# Nanobody design against a Runella PIN domain protein

The starting design is a 118-residue nanobody modelled against a helical surface of a PIN domain-containing nucleotide-binding protein from Runella. All structures and binding effects described here are computed predictions, not experimental results.

Target sequence: MEKIVIDANVLFATLISNNRKTRLLLSEGQYQFFAPKFLFVELFEHKDIIIQKSKLAEVEVYELLDNLLQHIHFVSNDFISTSQYWQAYRLCKDVDENDTPFVALTLALGARYWTRDDTLKRHLRQQGFNLLFEPFI

Starting nanobody: EVQLVESGGGLVQPGGSLRLSCAASGYTFSRYWMGWYRQAPGKGREFVAAINDEGSTDYADSVKGRFTISRDNSKNTVYLQMNSLRAEDTAVYYCAAYLFRSGNKKYWGQGTQVTVSS

A model of the two together, with the target as the first chain:
């Protein structure tokens, strides 16, 4: 089963829009979805903005989050080598170094990376990184 | 918590050299990746150089061959040797520290001004 690393912005957009296509893709079992534990740091940092922007009531945002998290395997930073982290940092530094844990996990798992950040995707392709997952092109 | 204090900025003529220092206070300095970023007026902050905990380095294309990053773990200090300076190197230079193994936490210094002008 193919491995996909999911970026925080995919999860955030789903919590805001309640997007059915994304919810079904996560739940239907075609792929294995992974994220670094750093995703929780980003959730805490953006909680208020997500609730403010969501079309769902706050309780429903938490319920949706619980359902989405059941389909994501969270990986310890210790799984990723310093060399893999360094490689990911070099790929991300000119756009947003906060994406480094997600790209590093992608490299460590031999996965594809799912992000909504078009600037980052364009930059990664220019650097020879083609391990991108784009399910709804 | 890491605190970063940059020094060594100033006014220098084109073609000149300058050495920036960043003193870190932190119990685990040797675990941190260290970097330099710069920001010119009205522009976004851009990457300049980085050095990881094992001493591997990387540079922006615009400074490669002119700038050298180094670290001294015994003094909790990272350096940026800047040679062959150009007007376009004029910016506020920020030291940065990253602890990727413990949750990708990033810390910034307050910056030091570098002005390249005749």

Residues are numbered sequentially along each chain, without an antibody numbering scheme. The nanobody's Trp33, Phe47, Ala50, Asn52, Ser56 and Phe100 gather around the target's aromatic Tyr85, Trp86 and Tyr89, and its Tyr37 hydrogen-bonds to that Tyr89. To one side, CDR2 meets the target's Arg90 and Lys93. CDR3 reaches the target's Phe38 and Pro101, and its Lys106 forms a salt bridge with the target's Glu97.

Each variant is built on and compared with the template, the best design so far. Edited residues always belong to the nanobody, and the residues they contact belong to the target.

Variant 1. Thr57Arg in CDR2 comes with Arg101Ser in CDR3. Thr57 only grazes Trp86, while Arg101 hydrogen-bonds to Thr82. The variant scores level with the template and is not kept. Arg57 also grazes Trp86, and Ser101 just reaches Asn77, so the bond to Thr82 appears dispensable in this pairing.

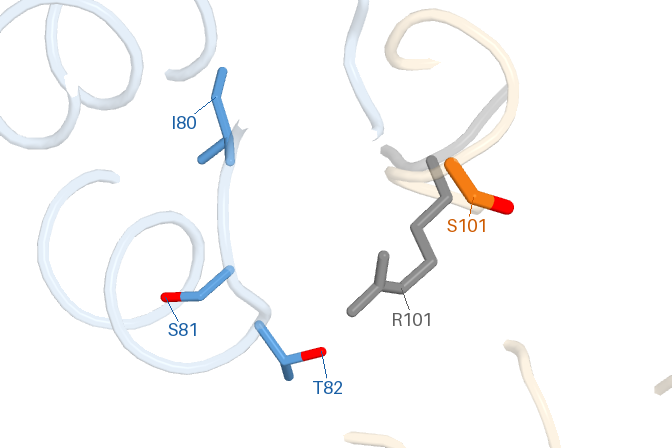
Arg101Ser near the target's Ile80, Ser81 and Thr82, with the old side chain gray, the new one orange and target residues blue. Here and below, any dashes link polar atoms that lie close in one sampled model; the text goes by what most predictions agree on, which may be fewer bonds.

Variant 2. Arg31Ser replaces a CDR1 residue with no steady target contact. The score hardly moves, and the template stays. Serine makes no steady contact either, which probably explains the indifference.

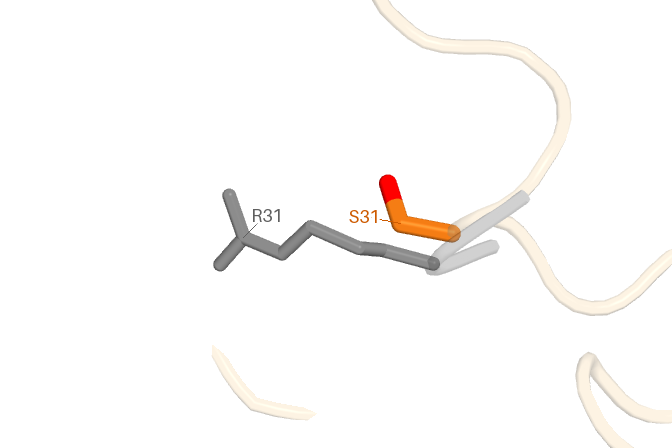
Arg31Ser, with no target residue close enough to draw.

Variant 3. Ser56Gly and Asp58Asn both alter CDR2. Ser56 rests on Trp86, and Asp58 touches the same ring while forming salt bridges with Arg90 and Lys93. This pair scores far below the template, with no reliable pose. Lost charge pairing or a more flexible loop could be responsible.

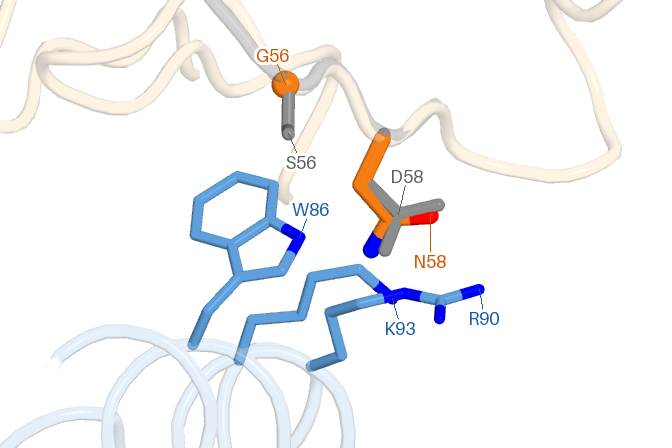
Asp58Asn and Ser56Gly laid onto the template's pose, beside the target's Trp86, Arg90 and Lys93.

Variant 4. Asn52Gln and Asp58Glu each add a methylene to a side chain lying against Trp86, with position 58 keeping the charge that pairs with Arg90 and Lys93. The result is far below the template, and the binder cannot be placed with confidence. Preserving the chemical groups is not enough, perhaps because at least one now reaches too far.

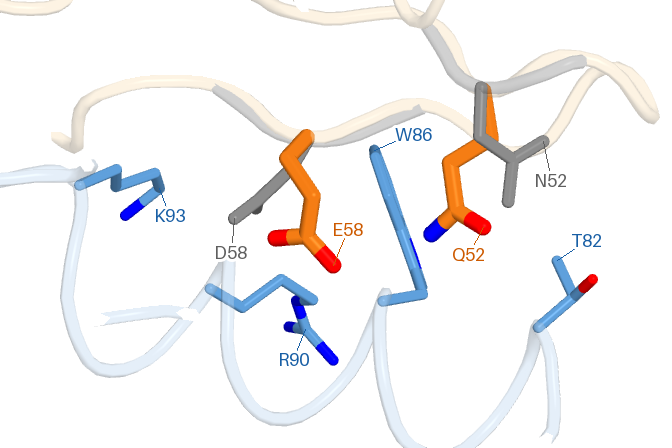
Asp58Glu and Asn52Gln laid onto the template's pose, with the target's Thr82, Trp86, Arg90 and Lys93.

Variant 5. Arg101Ala removes the side chain that hydrogen-bonds to Thr82. It scores below the template and leaves the pose uncertain. Serine was tolerated here alongside Thr57Arg, so a polar group may help, but the contacts do not settle the difference.

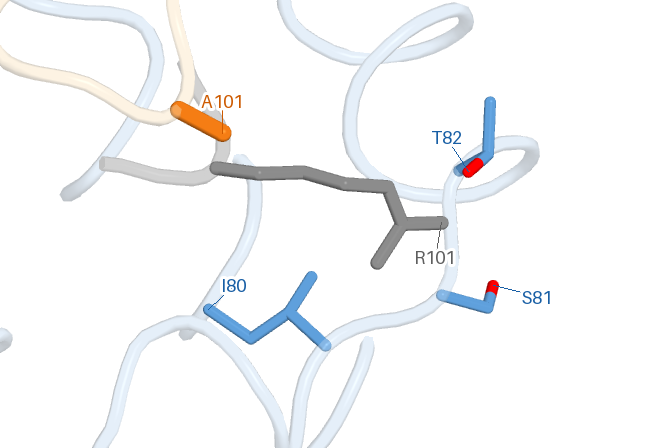
Arg101Ala beside the target's Ile80, Ser81 and Thr82.

Variant 6. Ile51Trp enlarges a residue at the fringe of Trp86, and Asp58Val replaces the partner of Arg90 and Lys93. The score falls far below the template's, and no dependable pose emerges. Tryptophan may crowd the base of CDR2, or the short, branched valine may fit its site poorly.

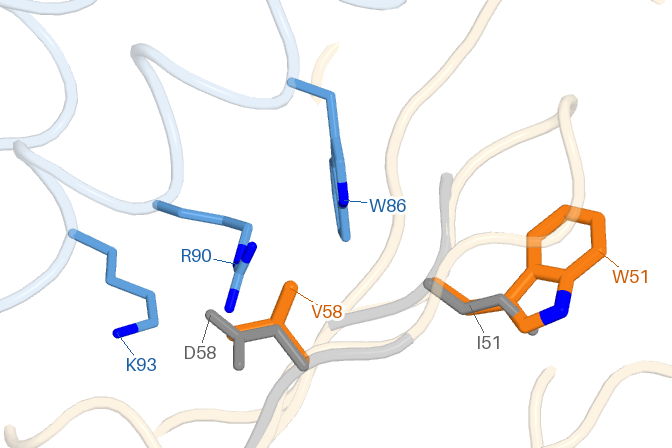
Asp58Val and Ile51Trp laid onto the template's pose, near the target's Trp86, Arg90 and Lys93.

Variant 7. Asp58Met alone changes the residue that touches Trp86 and forms salt bridges with Arg90 and Lys93. The variant scores above the template and replaces it. Met58 loses the salt bridges but still contacts all three residues and adds Tyr89. A long, flexible, nonpolar side chain probably suits the aromatic rings and the hydrocarbon stems of arginine and lysine. Lost charge alone is therefore an unlikely explanation for variants 3 and 6.

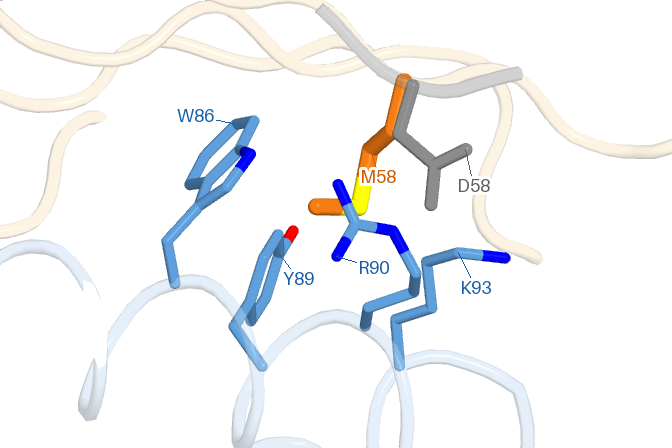
Asp58Met among the target's Trp86, Tyr89, Arg90 and Lys93.

Variant 8. Ala50Val and Asn52Trp add bulk at two positions that lie against Trp86. Together they score far below the template, without a trustworthy pose. Space around that ring may be tight, though either edit could be the cause.

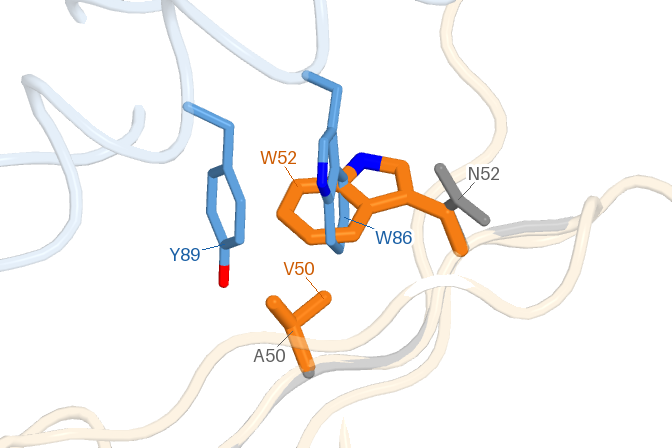
Asn52Trp and Ala50Val laid onto the template's pose, next to the target's Trp86 and Tyr89.

Variant 9. Ser56Asp is paired with Tyr98Phe in CDR3. In the template, Ser56 sits on Trp86 and Tyr98 only brushes Tyr89. Scoring above the template, this variant takes its place with both edits. Asp56 stays on Trp86, Phe98 packs against Glu97, and the binder's Arg101 loses its bond to Thr82. An acid may suit the neighbourhood of the target's basic residues, but no new salt bridge appears and the contacts leave the gain unexplained.

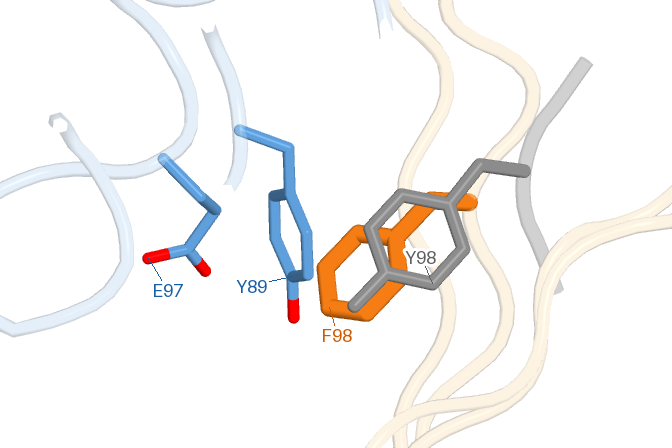
Tyr98Phe with the target's Tyr89 and Glu97.

Variant 10. Ile51Leu changes a residue in slight contact with Trp86, and Phe98Tyr restores the hydroxyl to the ring lying on Glu97. The variant scores about even with the template, which is retained. Leu51 remains marginal, Tyr98 touches both Tyr89 and Glu97, and the binder's Arg101 regains its bond to Thr82. Either ring seems acceptable, which hints that Asp56 drove the previous gain, although it is never tested alone.

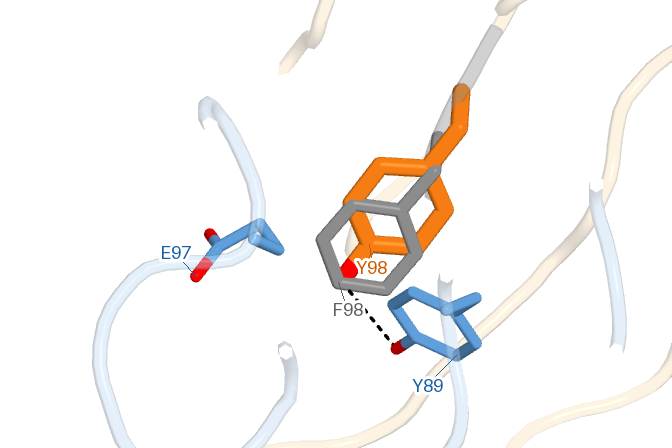
Phe98Tyr beside the target's Tyr89 and Glu97.

Variant 11. Asn52Ser shortens a contact with Trp86, while Met58Asp reverts the residue spanning Trp86, Tyr89, Arg90 and Lys93. The pair lands far below the template, and the pose becomes unreliable. Reversion presumably surrenders methionine's advantage, but Asp58 held a pose in the starting design. Ser52, or repulsion between the binder's Asp56 and Asp58, may add to the loss.

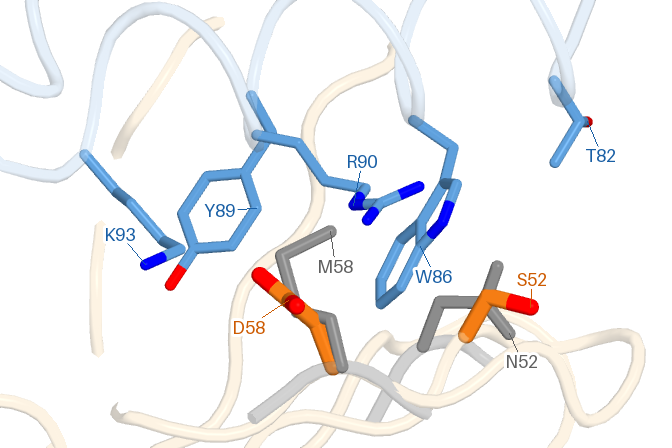
Met58Asp and Asn52Ser, with the target's Thr82, Trp86, Tyr89, Arg90 and Lys93.

Variant 12. Asp53Pro alters a CDR2 residue that only skims Thr82. It scores far below the template, with no convincing placement. So slight a contact is unlikely to account for this; proline more probably distorts the loop by restricting its backbone and removing an amide hydrogen.

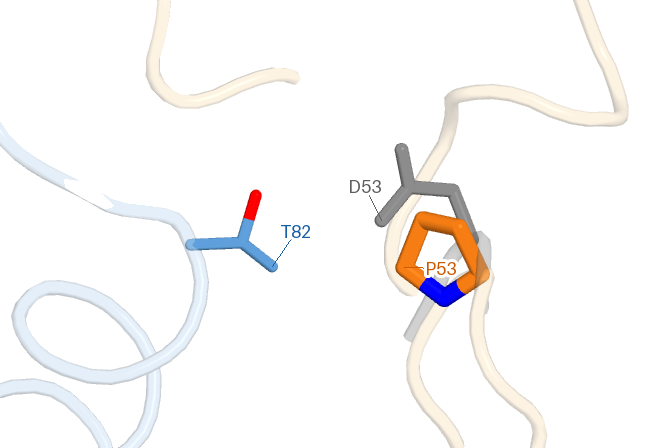
Asp53Pro near the target's Thr82.

Variant 13. Trp33His in CDR1 accompanies Arg101Leu. Trp33 contacts Tyr85, Trp86 and Tyr89, while Arg101 in this template lies on Tyr85 and hydrogen-bonds to Asn77 and the backbone of Ile80. The combination scores far below the template. The binder adopts a different pose, with His33 on Leu24 and Leu101 on Asn67. Losing the large central ring is a plausible cause, but the polar contacts of Arg101 go too.

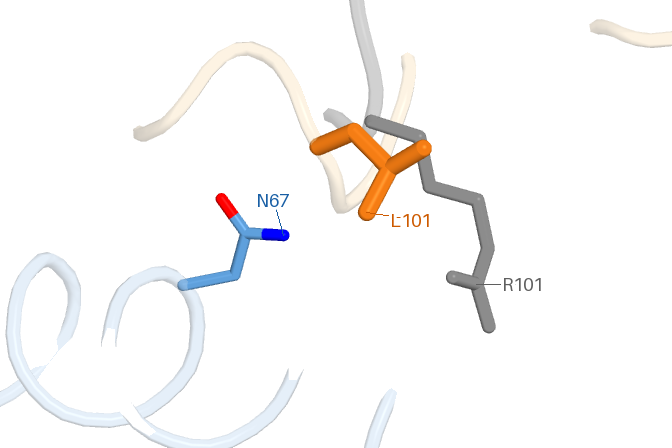
Arg101Leu near the target's Asn67, with the template laid onto the variant's pose.

Variant 14. Phe100Leu replaces a CDR3 ring that touches Tyr85, Tyr89 and Thr100. This edit scores below the template. Leucine keeps the last two contacts but loses Tyr85, suggesting that the site needs the reach and flat face of a ring as well as hydrophobicity.

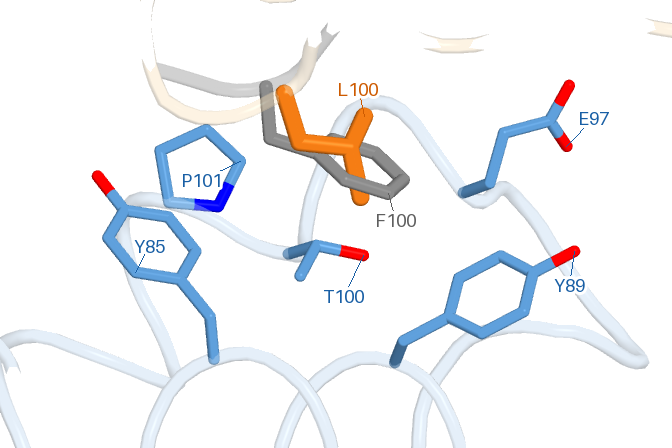
Phe100Leu among the target's Tyr85, Tyr89, Glu97, Thr100 and Pro101.

Variant 15. Asn52Gly alone removes a side chain resting on Trp86. The score drops far below the template's, and no firm pose remains. Asparagine may both fit the ring and brace CDR2. That would be consistent with the losses for glutamine, tryptophan and serine here, although each came with a second edit.

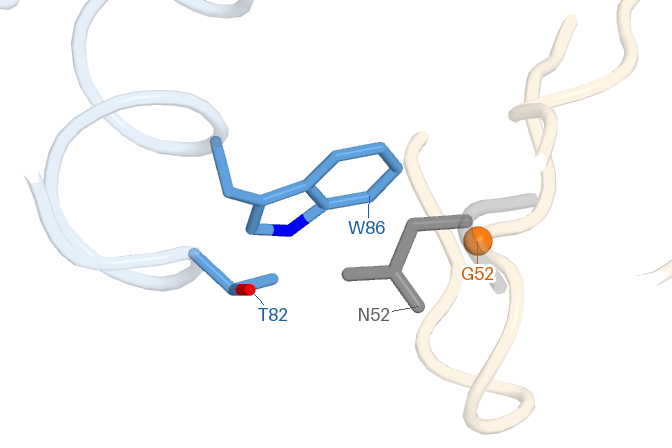
Asn52Gly laid onto the template's pose, with the target's Thr82 and Trp86.

Variant 16. Phe98Leu and Asn104Tyr both alter CDR3. Phe98 lies on Glu97, while Asn104 touches Phe38 and Pro101 and hydrogen-bonds to the backbone of the target's Asn98. The variant scores above the template, and both edits are kept. Leu98 packs on Tyr89, and Tyr104 retains Phe38 and Pro101 while both packing against and hydrogen-bonding to Asn98. The binder's Arg101 loses its bonds to Asn77. Tyrosine may cover this partly nonpolar patch more fully, but the two contributions cannot be separated.

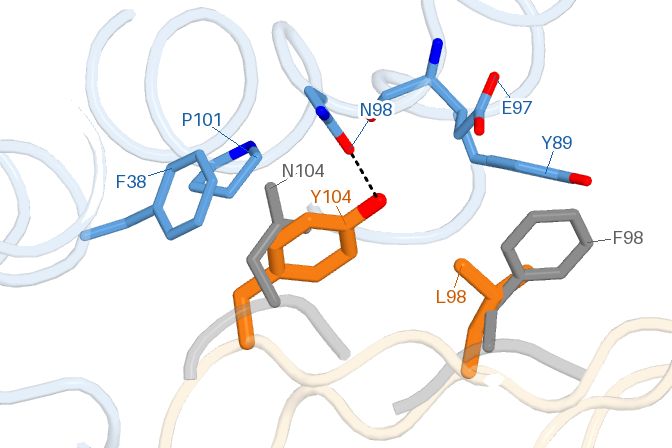
Asn104Tyr and Phe98Leu with the target's Phe38, Tyr89, Glu97, Asn98 and Pro101.

Variant 16 is the best design overall. It carries Ser56Asp, Asp58Met, Tyr98Leu and Asn104Tyr, scores far above the starting design and has a confidently predicted interface.

Final nanobody: EVQLVESGGGLVQPGGSLRLSCAASGYTFSRYWMGWYRQAPGKGREFVAAINDEGDTMYADSVKGRFTISRDNSKNTVYLQMNSLRAEDTAVYYCAALLFRSGYKKYWGQGTQVTVSS

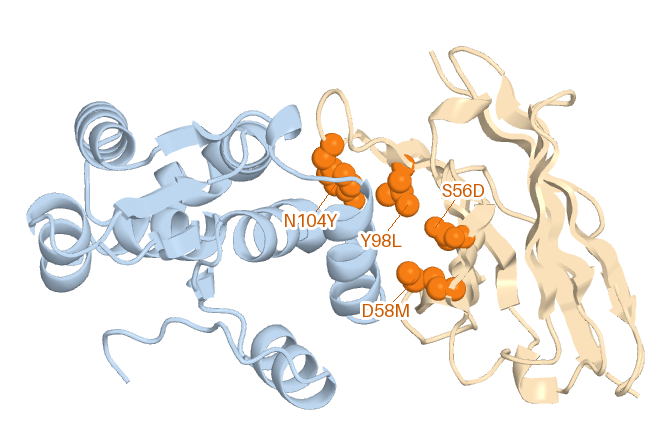
The final complex, with the target pale blue, the binder pale orange and side chains that differ from the start as orange spheres.

The predictions favor a binder that closely covers the target's Tyr85, Trp86 and Tyr89. Binder Trp33 and Phe100 supply large rings, supported by Tyr37 and Phe47, which are never varied. Small Ala50 and Asn52 sit against the target's Trp86 along with Asp56. At binder position 58, methionine's nonpolar packing is preferred to aspartate's salt bridges. In CDR3, the favored combination puts Leu98 on the target's Tyr89 and Tyr104 on its Phe38, Asn98 and Pro101, while Lys106 pairs with its Glu97.

On the binder, the predictions argue against replacing Asn52, putting proline at 53, reducing Phe100 to leucine or trimming Arg101 to alanine. With weaker evidence from paired edits, they also discourage added bulk at 50 and 51 and a smaller ring at 33.